# Editing a minibinder against universal stress protein

The target is universal stress protein.

Target sequence: MFKKILFCTDFSENSDWAFKYALNLARTYQAKLLILHVIPPDPVYLYPDQLYAYLPEERIEEYEVSEKEKADRELNSYYIQRMNGFKDYKVIFKKGVAFYEIIQTAREESIDLIVMGTHGRTGLDHILFGSTAEKVVRKSPYPVLTVRLPGKKFVMP

Starting binder sequence: HKKYLLVTESMVGELVIYIIDDYVEMDLFHGNARMRIIADNDIATIIYEEDGKVTERTVKLPEVQ

All structures and binding outcomes described here are computed, and none has been measured in the laboratory.

## Round 1: F29D

Aspartate replaces F29 in the third strand of the starting binder, which serves as the first reference. The phenylalanine lies against target F129, V137 and T146, and its backbone hydrogen-bonds to that of target V144.

Predicted binding is greatly reduced, and the variant has no reliable placement on the target. The likely cause is that a short, charged side chain cannot cover this largely nonpolar patch and is costly to remove from water.

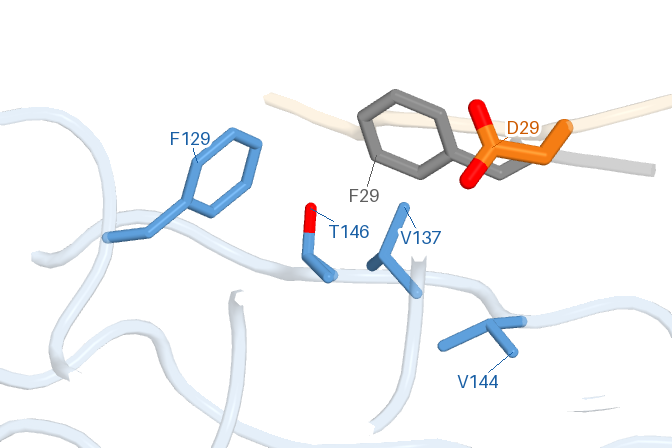
F29D is overlaid on the reference pose, with the old side chain in gray, the new one in orange, and target F129, V137, V144 and T146 in blue. Here and below, any dashes link polar atoms that lie close in one sampled model; a bond that most other predictions lack is treated as absent in the text.

## Round 2: L28K

The neighboring binder residue, L28, rests on target L145 and is changed to lysine.

The calculation strongly disfavors the edit and settles on no definite complex. Lysine has a hydrocarbon stem, but its charged tip is probably a poor substitute in a contact between leucines.

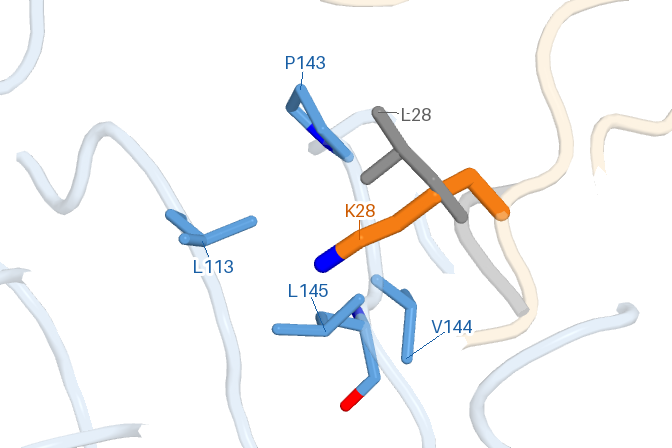
L28K is superimposed on the reference pose beside target L113, P143, V144 and L145.

## Round 3: Y23K

Binder Y23, early in the third strand, contacts target P150. Lysine takes its place.

The predicted effect is strongly negative, leaving the binding geometry uncertain. Aromatic rings often stack well against proline, and a flexible lysine may lack the flat face that this contact needs.

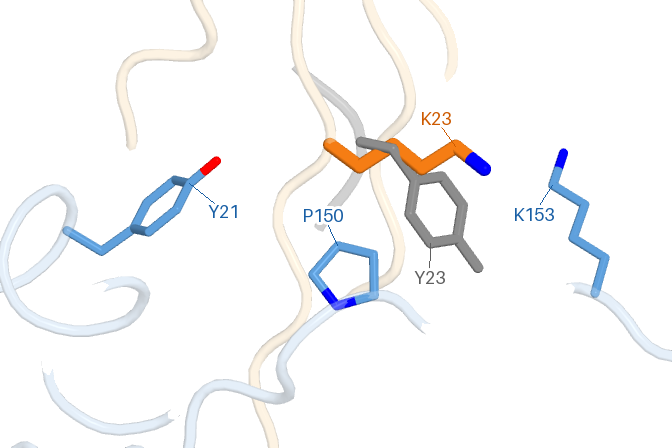
Y23K is drawn in the reference pose with target Y21, P150 and K153.

## Round 4: V24K

Lysine is next placed at binder V24, a third-strand residue that leans on target Y21.

The variant is far inferior by the score, and its contacts cannot be assigned with confidence. A long, charged side chain plausibly fits badly where a compact hydrophobic one meets the tyrosine.

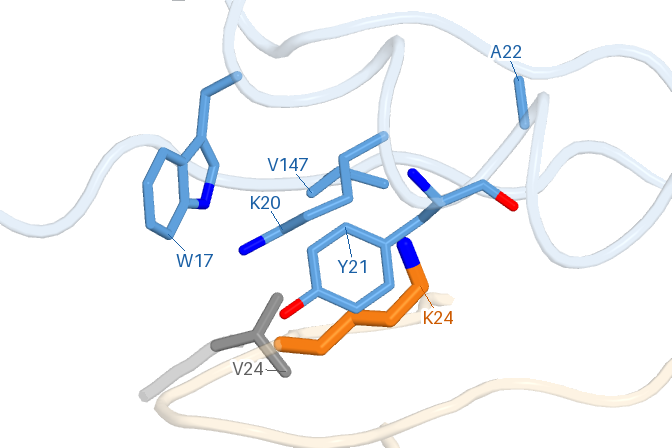
Target W17, K20, Y21, A22 and V147 accompany V24K, laid onto the reference pose.

## Round 5: Y18K

In the binder's second strand, Y18 touches target L145. The edit exchanges it for lysine.

The modelled interface deteriorates severely, and no dependable arrangement emerges. Target L145 also meets binder M26 and L28, so the edit may remove part of a shared hydrophobic cluster while bringing a charge to its edge.

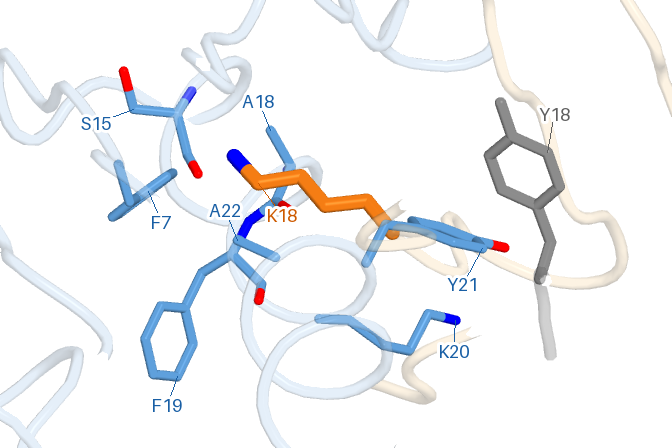
Y18K appears in the reference pose with target F7, S15, A18, F19, K20, Y21 and A22.

## Round 6: Y23V

Binder Y23, the partner of target P150, is now changed to valine, a small hydrophobic residue common in strands.

Predicted binding falls sharply, with no well-defined complex to inspect. Since both valine and lysine fare poorly here, added charge cannot be the whole explanation. The size or aromatic surface of tyrosine probably matters.

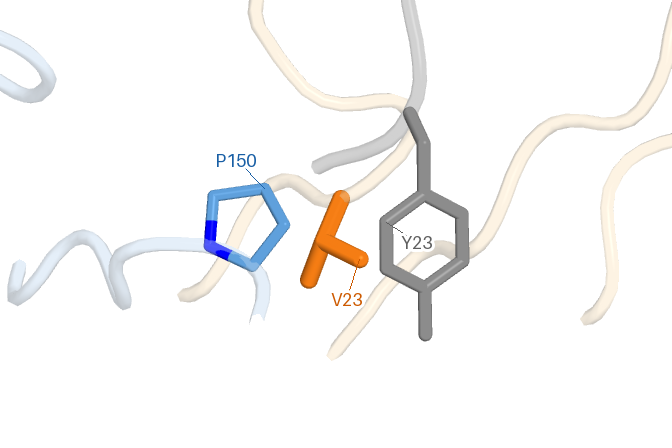
Y23V is overlaid on the reference pose next to target P150.

## Round 7: D27A

Alanine replaces binder D27, which pairs with target T146 through a backbone hydrogen bond from the third strand.

The edit is heavily disfavored by the calculation, and the binder's position becomes uncertain. Alanine retains the backbone groups needed for that bond, so the known contact does not explain the result. A role for side-chain polarity is one possibility.

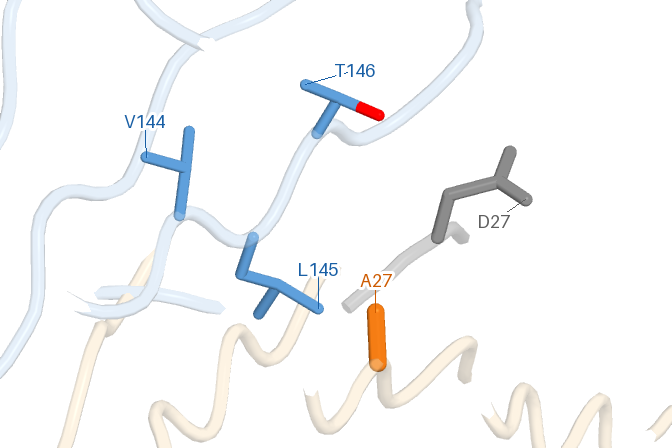
D27A is set in the reference pose alongside target V144, L145 and T146.

## Round 8: D27W

The same binder aspartate, with its backbone bonded to target T146, is changed to tryptophan.

The predicted effect is again strongly negative, and no trustworthy pose results. The bulky ring might crowd the paired strands, but crowding cannot account for alanine. What both edits share is the loss of a short, polar side chain.

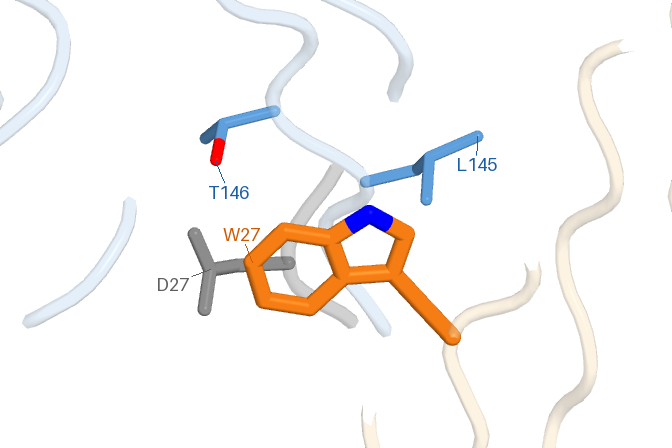
D27W is superimposed on the reference pose near target L145 and T146.

## Round 9: V24G

Glycine at binder position 24 removes the valine side chain that contacts target Y21.

By the score, this variant is far inferior, and it cannot be placed reliably. Glycine offers almost no packing surface and makes a strand more flexible, either of which could contribute.

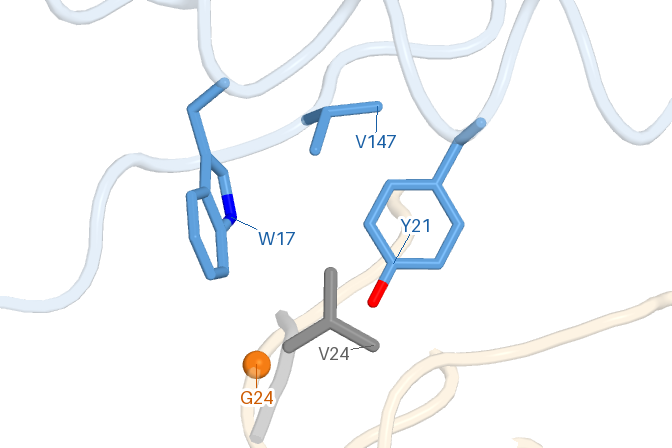
V24G is shown in the reference pose with target W17, Y21 and V147.

## Round 10: V16P

Binder V16 sits in the second strand against target F2. Proline is substituted for it.

Predicted binding is much reduced, and the mode of association is unresolved. Proline lacks a backbone amide hydrogen and restricts the chain's geometry, so it probably distorts the strand.

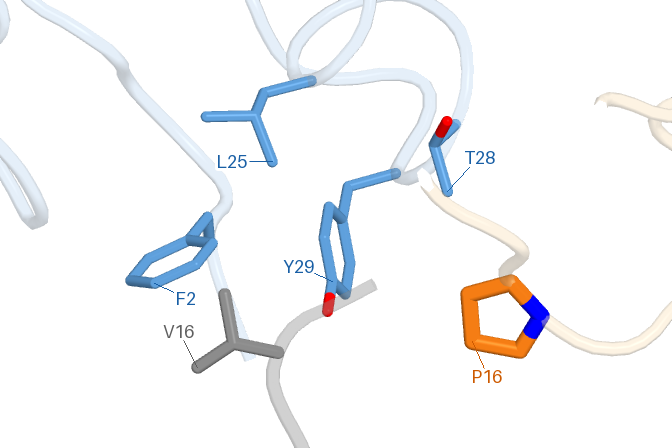
V16P is laid onto the reference pose with target F2, L25, T28 and Y29.

## Round 11: V24T

Threonine replaces binder V24 opposite target Y21, keeping the branched shape while exchanging a methyl group for a hydroxyl.

The modelled interface deteriorates greatly, with no convincing pose. Taken with lysine and glycine, this suggests that the position needs a nonpolar side chain and that shape alone is insufficient. The starting design is still the reference.

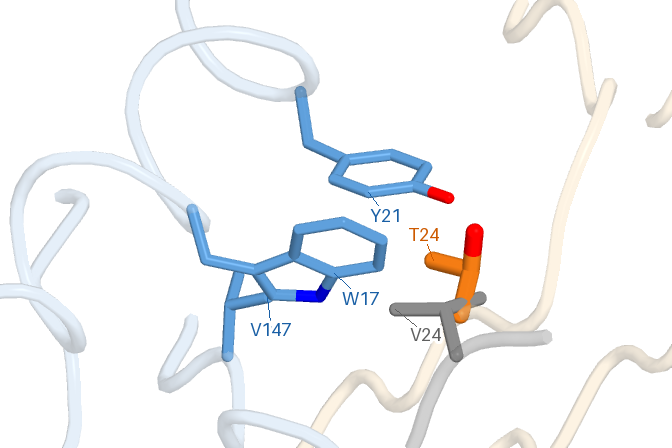
V24T is overlaid on the reference pose beside target W17, Y21 and V147.

## Round 12: V16Q

Binder V16, in contact with target F2, is changed to the longer and more polar glutamine.

Predicted binding is improved, and V16Q is carried forward in the new reference. Q16 still lies against target F2. Nearby, binder Y18 gains contact with target L25, while binder I17 loses its packing against target Y29. Glutamine's methylene groups may preserve the contact with the aromatic ring while the absence of branching near the backbone lets the strand settle differently. Unlike proline, it also keeps the amide hydrogen.

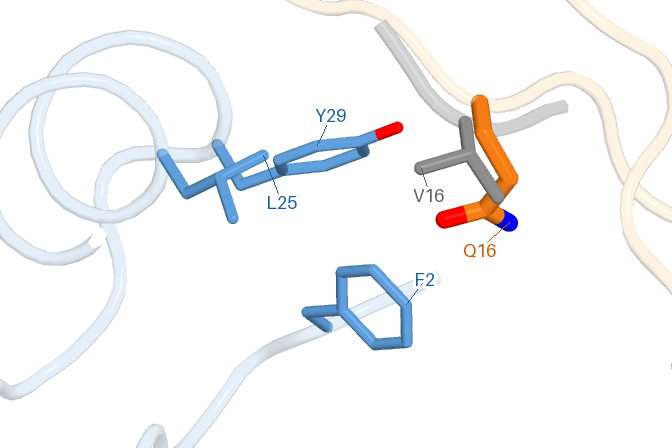
V16Q is shown with target F2, L25 and Y29.

## Round 13: D40K

D40, in the binder's fourth strand, has no persistent contact with the target. Lysine reverses its charge.

The calculation strongly disfavors the change and yields no reliable complex. Direct contacts do not explain this. An effect on the binder's own fold or longer-range repulsion from the target is conceivable.

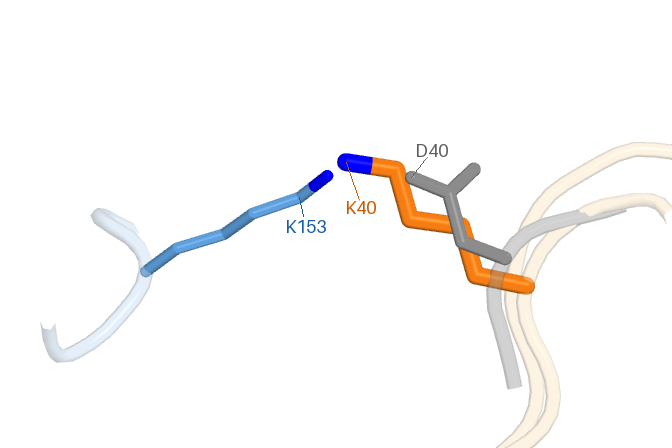
D40K is drawn in the reference pose with target K153.

## Round 14: E25W

Tryptophan replaces binder E25, a third-strand residue that lies along target R148 and shares a backbone hydrogen bond with it.

The predicted effect is large and negative, and the new contacts are indeterminate. Glutamate complements arginine's positive charge, and the pair forms a salt bridge in the starting model. A bulky neutral ring gives up that complementarity and may also hinder backbone pairing.

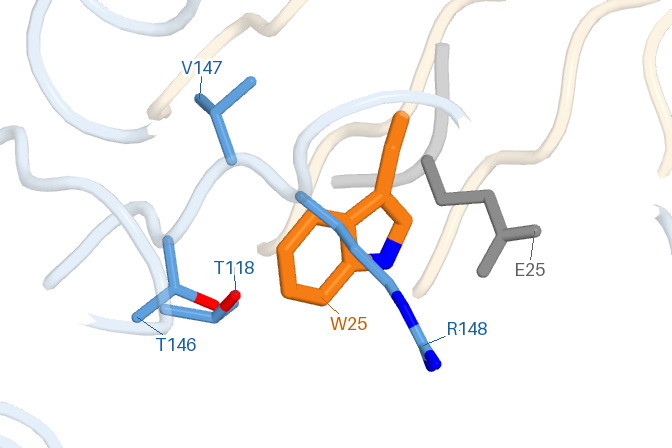
E25W is superimposed on the reference pose with target T118, T146, V147 and R148.

## Round 15: H30Y

At the far end of the binder's third strand, H30 touches target P143. It is changed to tyrosine.

The modelled interface improves greatly, making V16Q+H30Y the reference. Y30 keeps the contact with target P143 and also reaches target Y142, probably because its larger ring can span the adjacent proline and tyrosine.

The second strand adjusts as well. Backbone hydrogen bonding to target Y29 is lost at binder L15 and I17 and appears at binder Q16, and I17 leaves target T28. Binder L15 now meets target F2, and binder I20, in the following loop, meets target K20. The gain belongs to H30Y, although some of it may arise through these distant shifts.

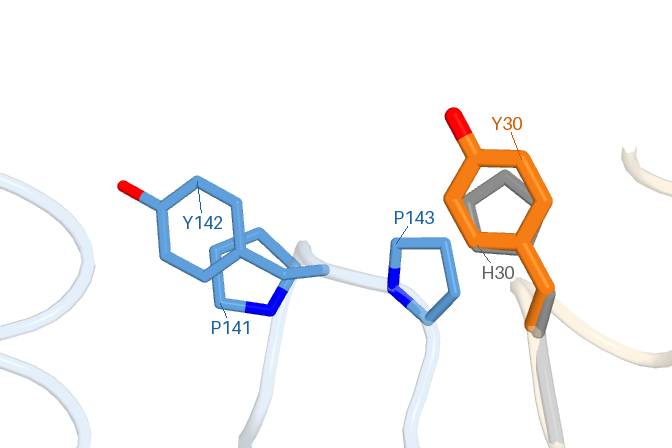
H30Y is shown with target P141, Y142 and P143.

## Round 16: I17V

Binder I17, in the second strand, now only grazes target Y21 and L25. Valine shortens it by one carbon.

The variant is far inferior by the score and is set aside. V17 contacts target T28, and the backbones of binder V17 and L15 hydrogen-bond to target Y29. Binder E14 and Y18 gain packing against target M1 and L25, respectively. However, binder V12 loses target F2 and P143, and binder L15 also loses target F2. The strand appears to slip back toward its earlier arrangement, at a cost in hydrophobic packing that the new contacts may not repay.

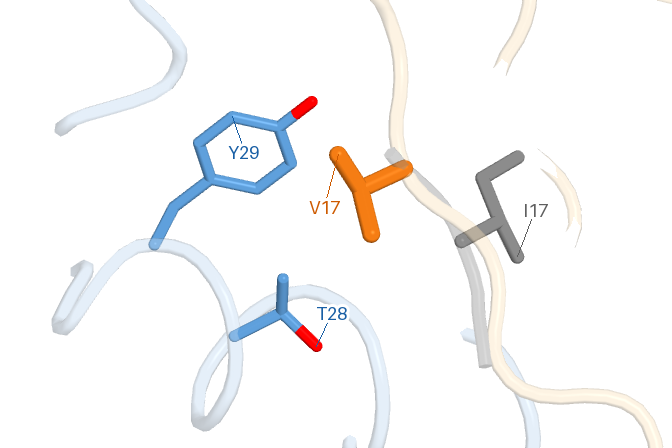
I17V is shown near target T28 and Y29, with the old binder laid onto the new pose.

## Round 17: D27S

Serine replaces binder D27, whose backbone remains paired with target T146.

Predicted binding is essentially unchanged, and the reference keeps aspartate. S27 preserves the backbone bond. Binder I20 gains contact with target N24, while binder D21 loses its packing against target Y21.

A negative charge therefore seems dispensable here, and a preference for short, polar side chains would fit all the variants at this position. Alanine and tryptophan were tried in the starting design, however, so the present reference may simply be more tolerant.

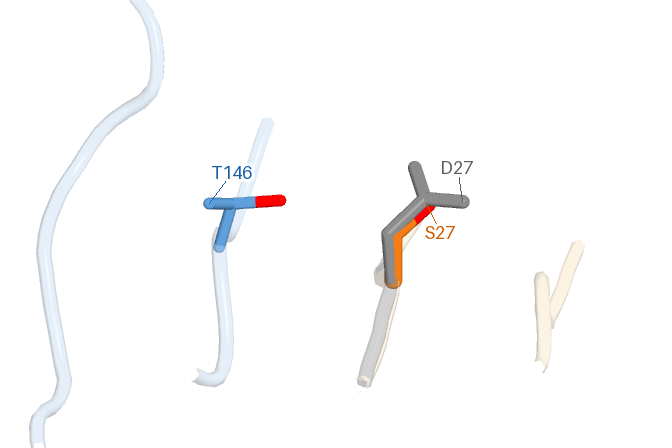
D27S is shown opposite target T146.

## Round 18: Q16L

Binder Q16, which now hydrogen-bonds through its backbone to target Y29, is changed to leucine.

The predicted effect is about neutral, so glutamine stays. L16 makes the same bond, and binder Y18 gains contact with target T28. The glutamine amide is apparently unnecessary in this setting. Both residues have an ordinary backbone and no branch at the first side-chain carbon, which may be what distinguishes them from proline and valine.

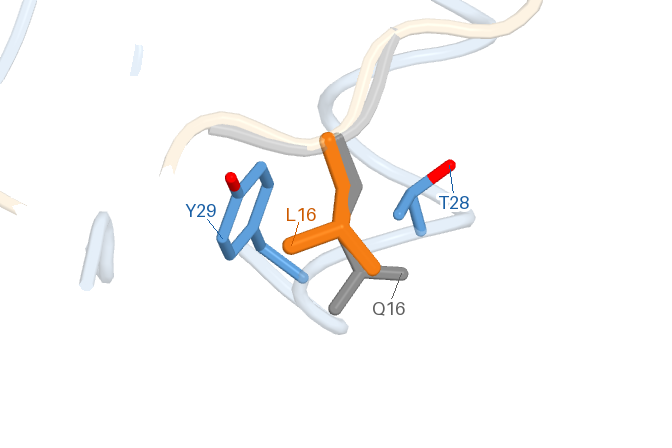
Q16L is shown beside target T28 and Y29.

## Round 19: I20G

Binder I20 occupies the loop between the second and third strands, where it rests against target K20 and Y21 and hydrogen-bonds through its backbone to the latter. Glycine removes its side chain.

Predicted binding is greatly reduced, no secure pose is found, and the reference stands. The edit probably both strips away a hydrophobic contact and loosens the loop that faces the target helix.

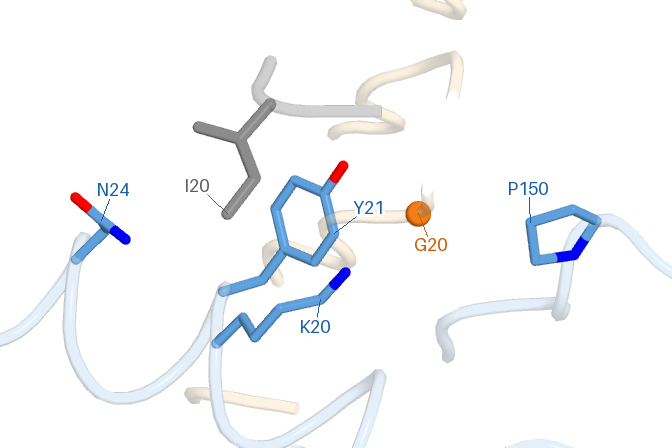
I20G is overlaid on the reference pose with target K20, Y21, N24 and P150.

## The final design and the target's preferences

The best design is V16Q+H30Y, whose predicted binding is greatly improved over the start and whose interface is modelled with confidence.

Final binder sequence: HKKYLLVTESMVGELQIYIIDDYVEMDLFYGNARMRIIADNDIATIIYEEDGKVTERTVKLPEVQ

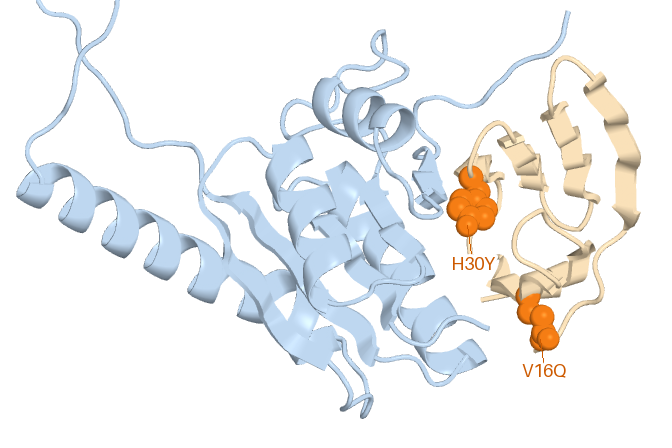
The whole final complex is shown with the target in pale blue, the binder in pale orange, and the side chains of V16Q+H30Y as orange spheres.

The predictions favor a binder whose third strand pairs with a target strand, joining the backbones of binder E25, D27 and F29 to those of target R148, T146 and V144. Nonpolar side chains flank this pairing. Binder V24 meets target Y21, binder M26 (never edited) meets target Y21, L145 and V147, binder L28 meets target L145, and binder F29 covers target V137 and T146. Glutamate suits binder position 25, opposite the arginine, and a short polar residue appears sufficient at 27.

Tyrosine is favored at both ends of this strand. Binder Y30 spans target Y142 and P143 and gives the largest predicted gain. Binder Y23, which meets target P150 at the start and K153 at the end, is preferred to lysine or valine.

Elsewhere on the binder, the calculation favors glutamine or leucine at 16, isoleucine at 17 and tyrosine at 18. In the loop, it favors keeping I20 against target K20 and Y21, next to the salt bridge between binder D21 and target K20.

The predictions argue against placing charge, or even a hydroxyl at position 24, in the binder's hydrophobic contacts, against glycine at packing positions, and against proline at 16. They also caution against treating binder residues with little direct contact, such as I17 and D40, as free to change.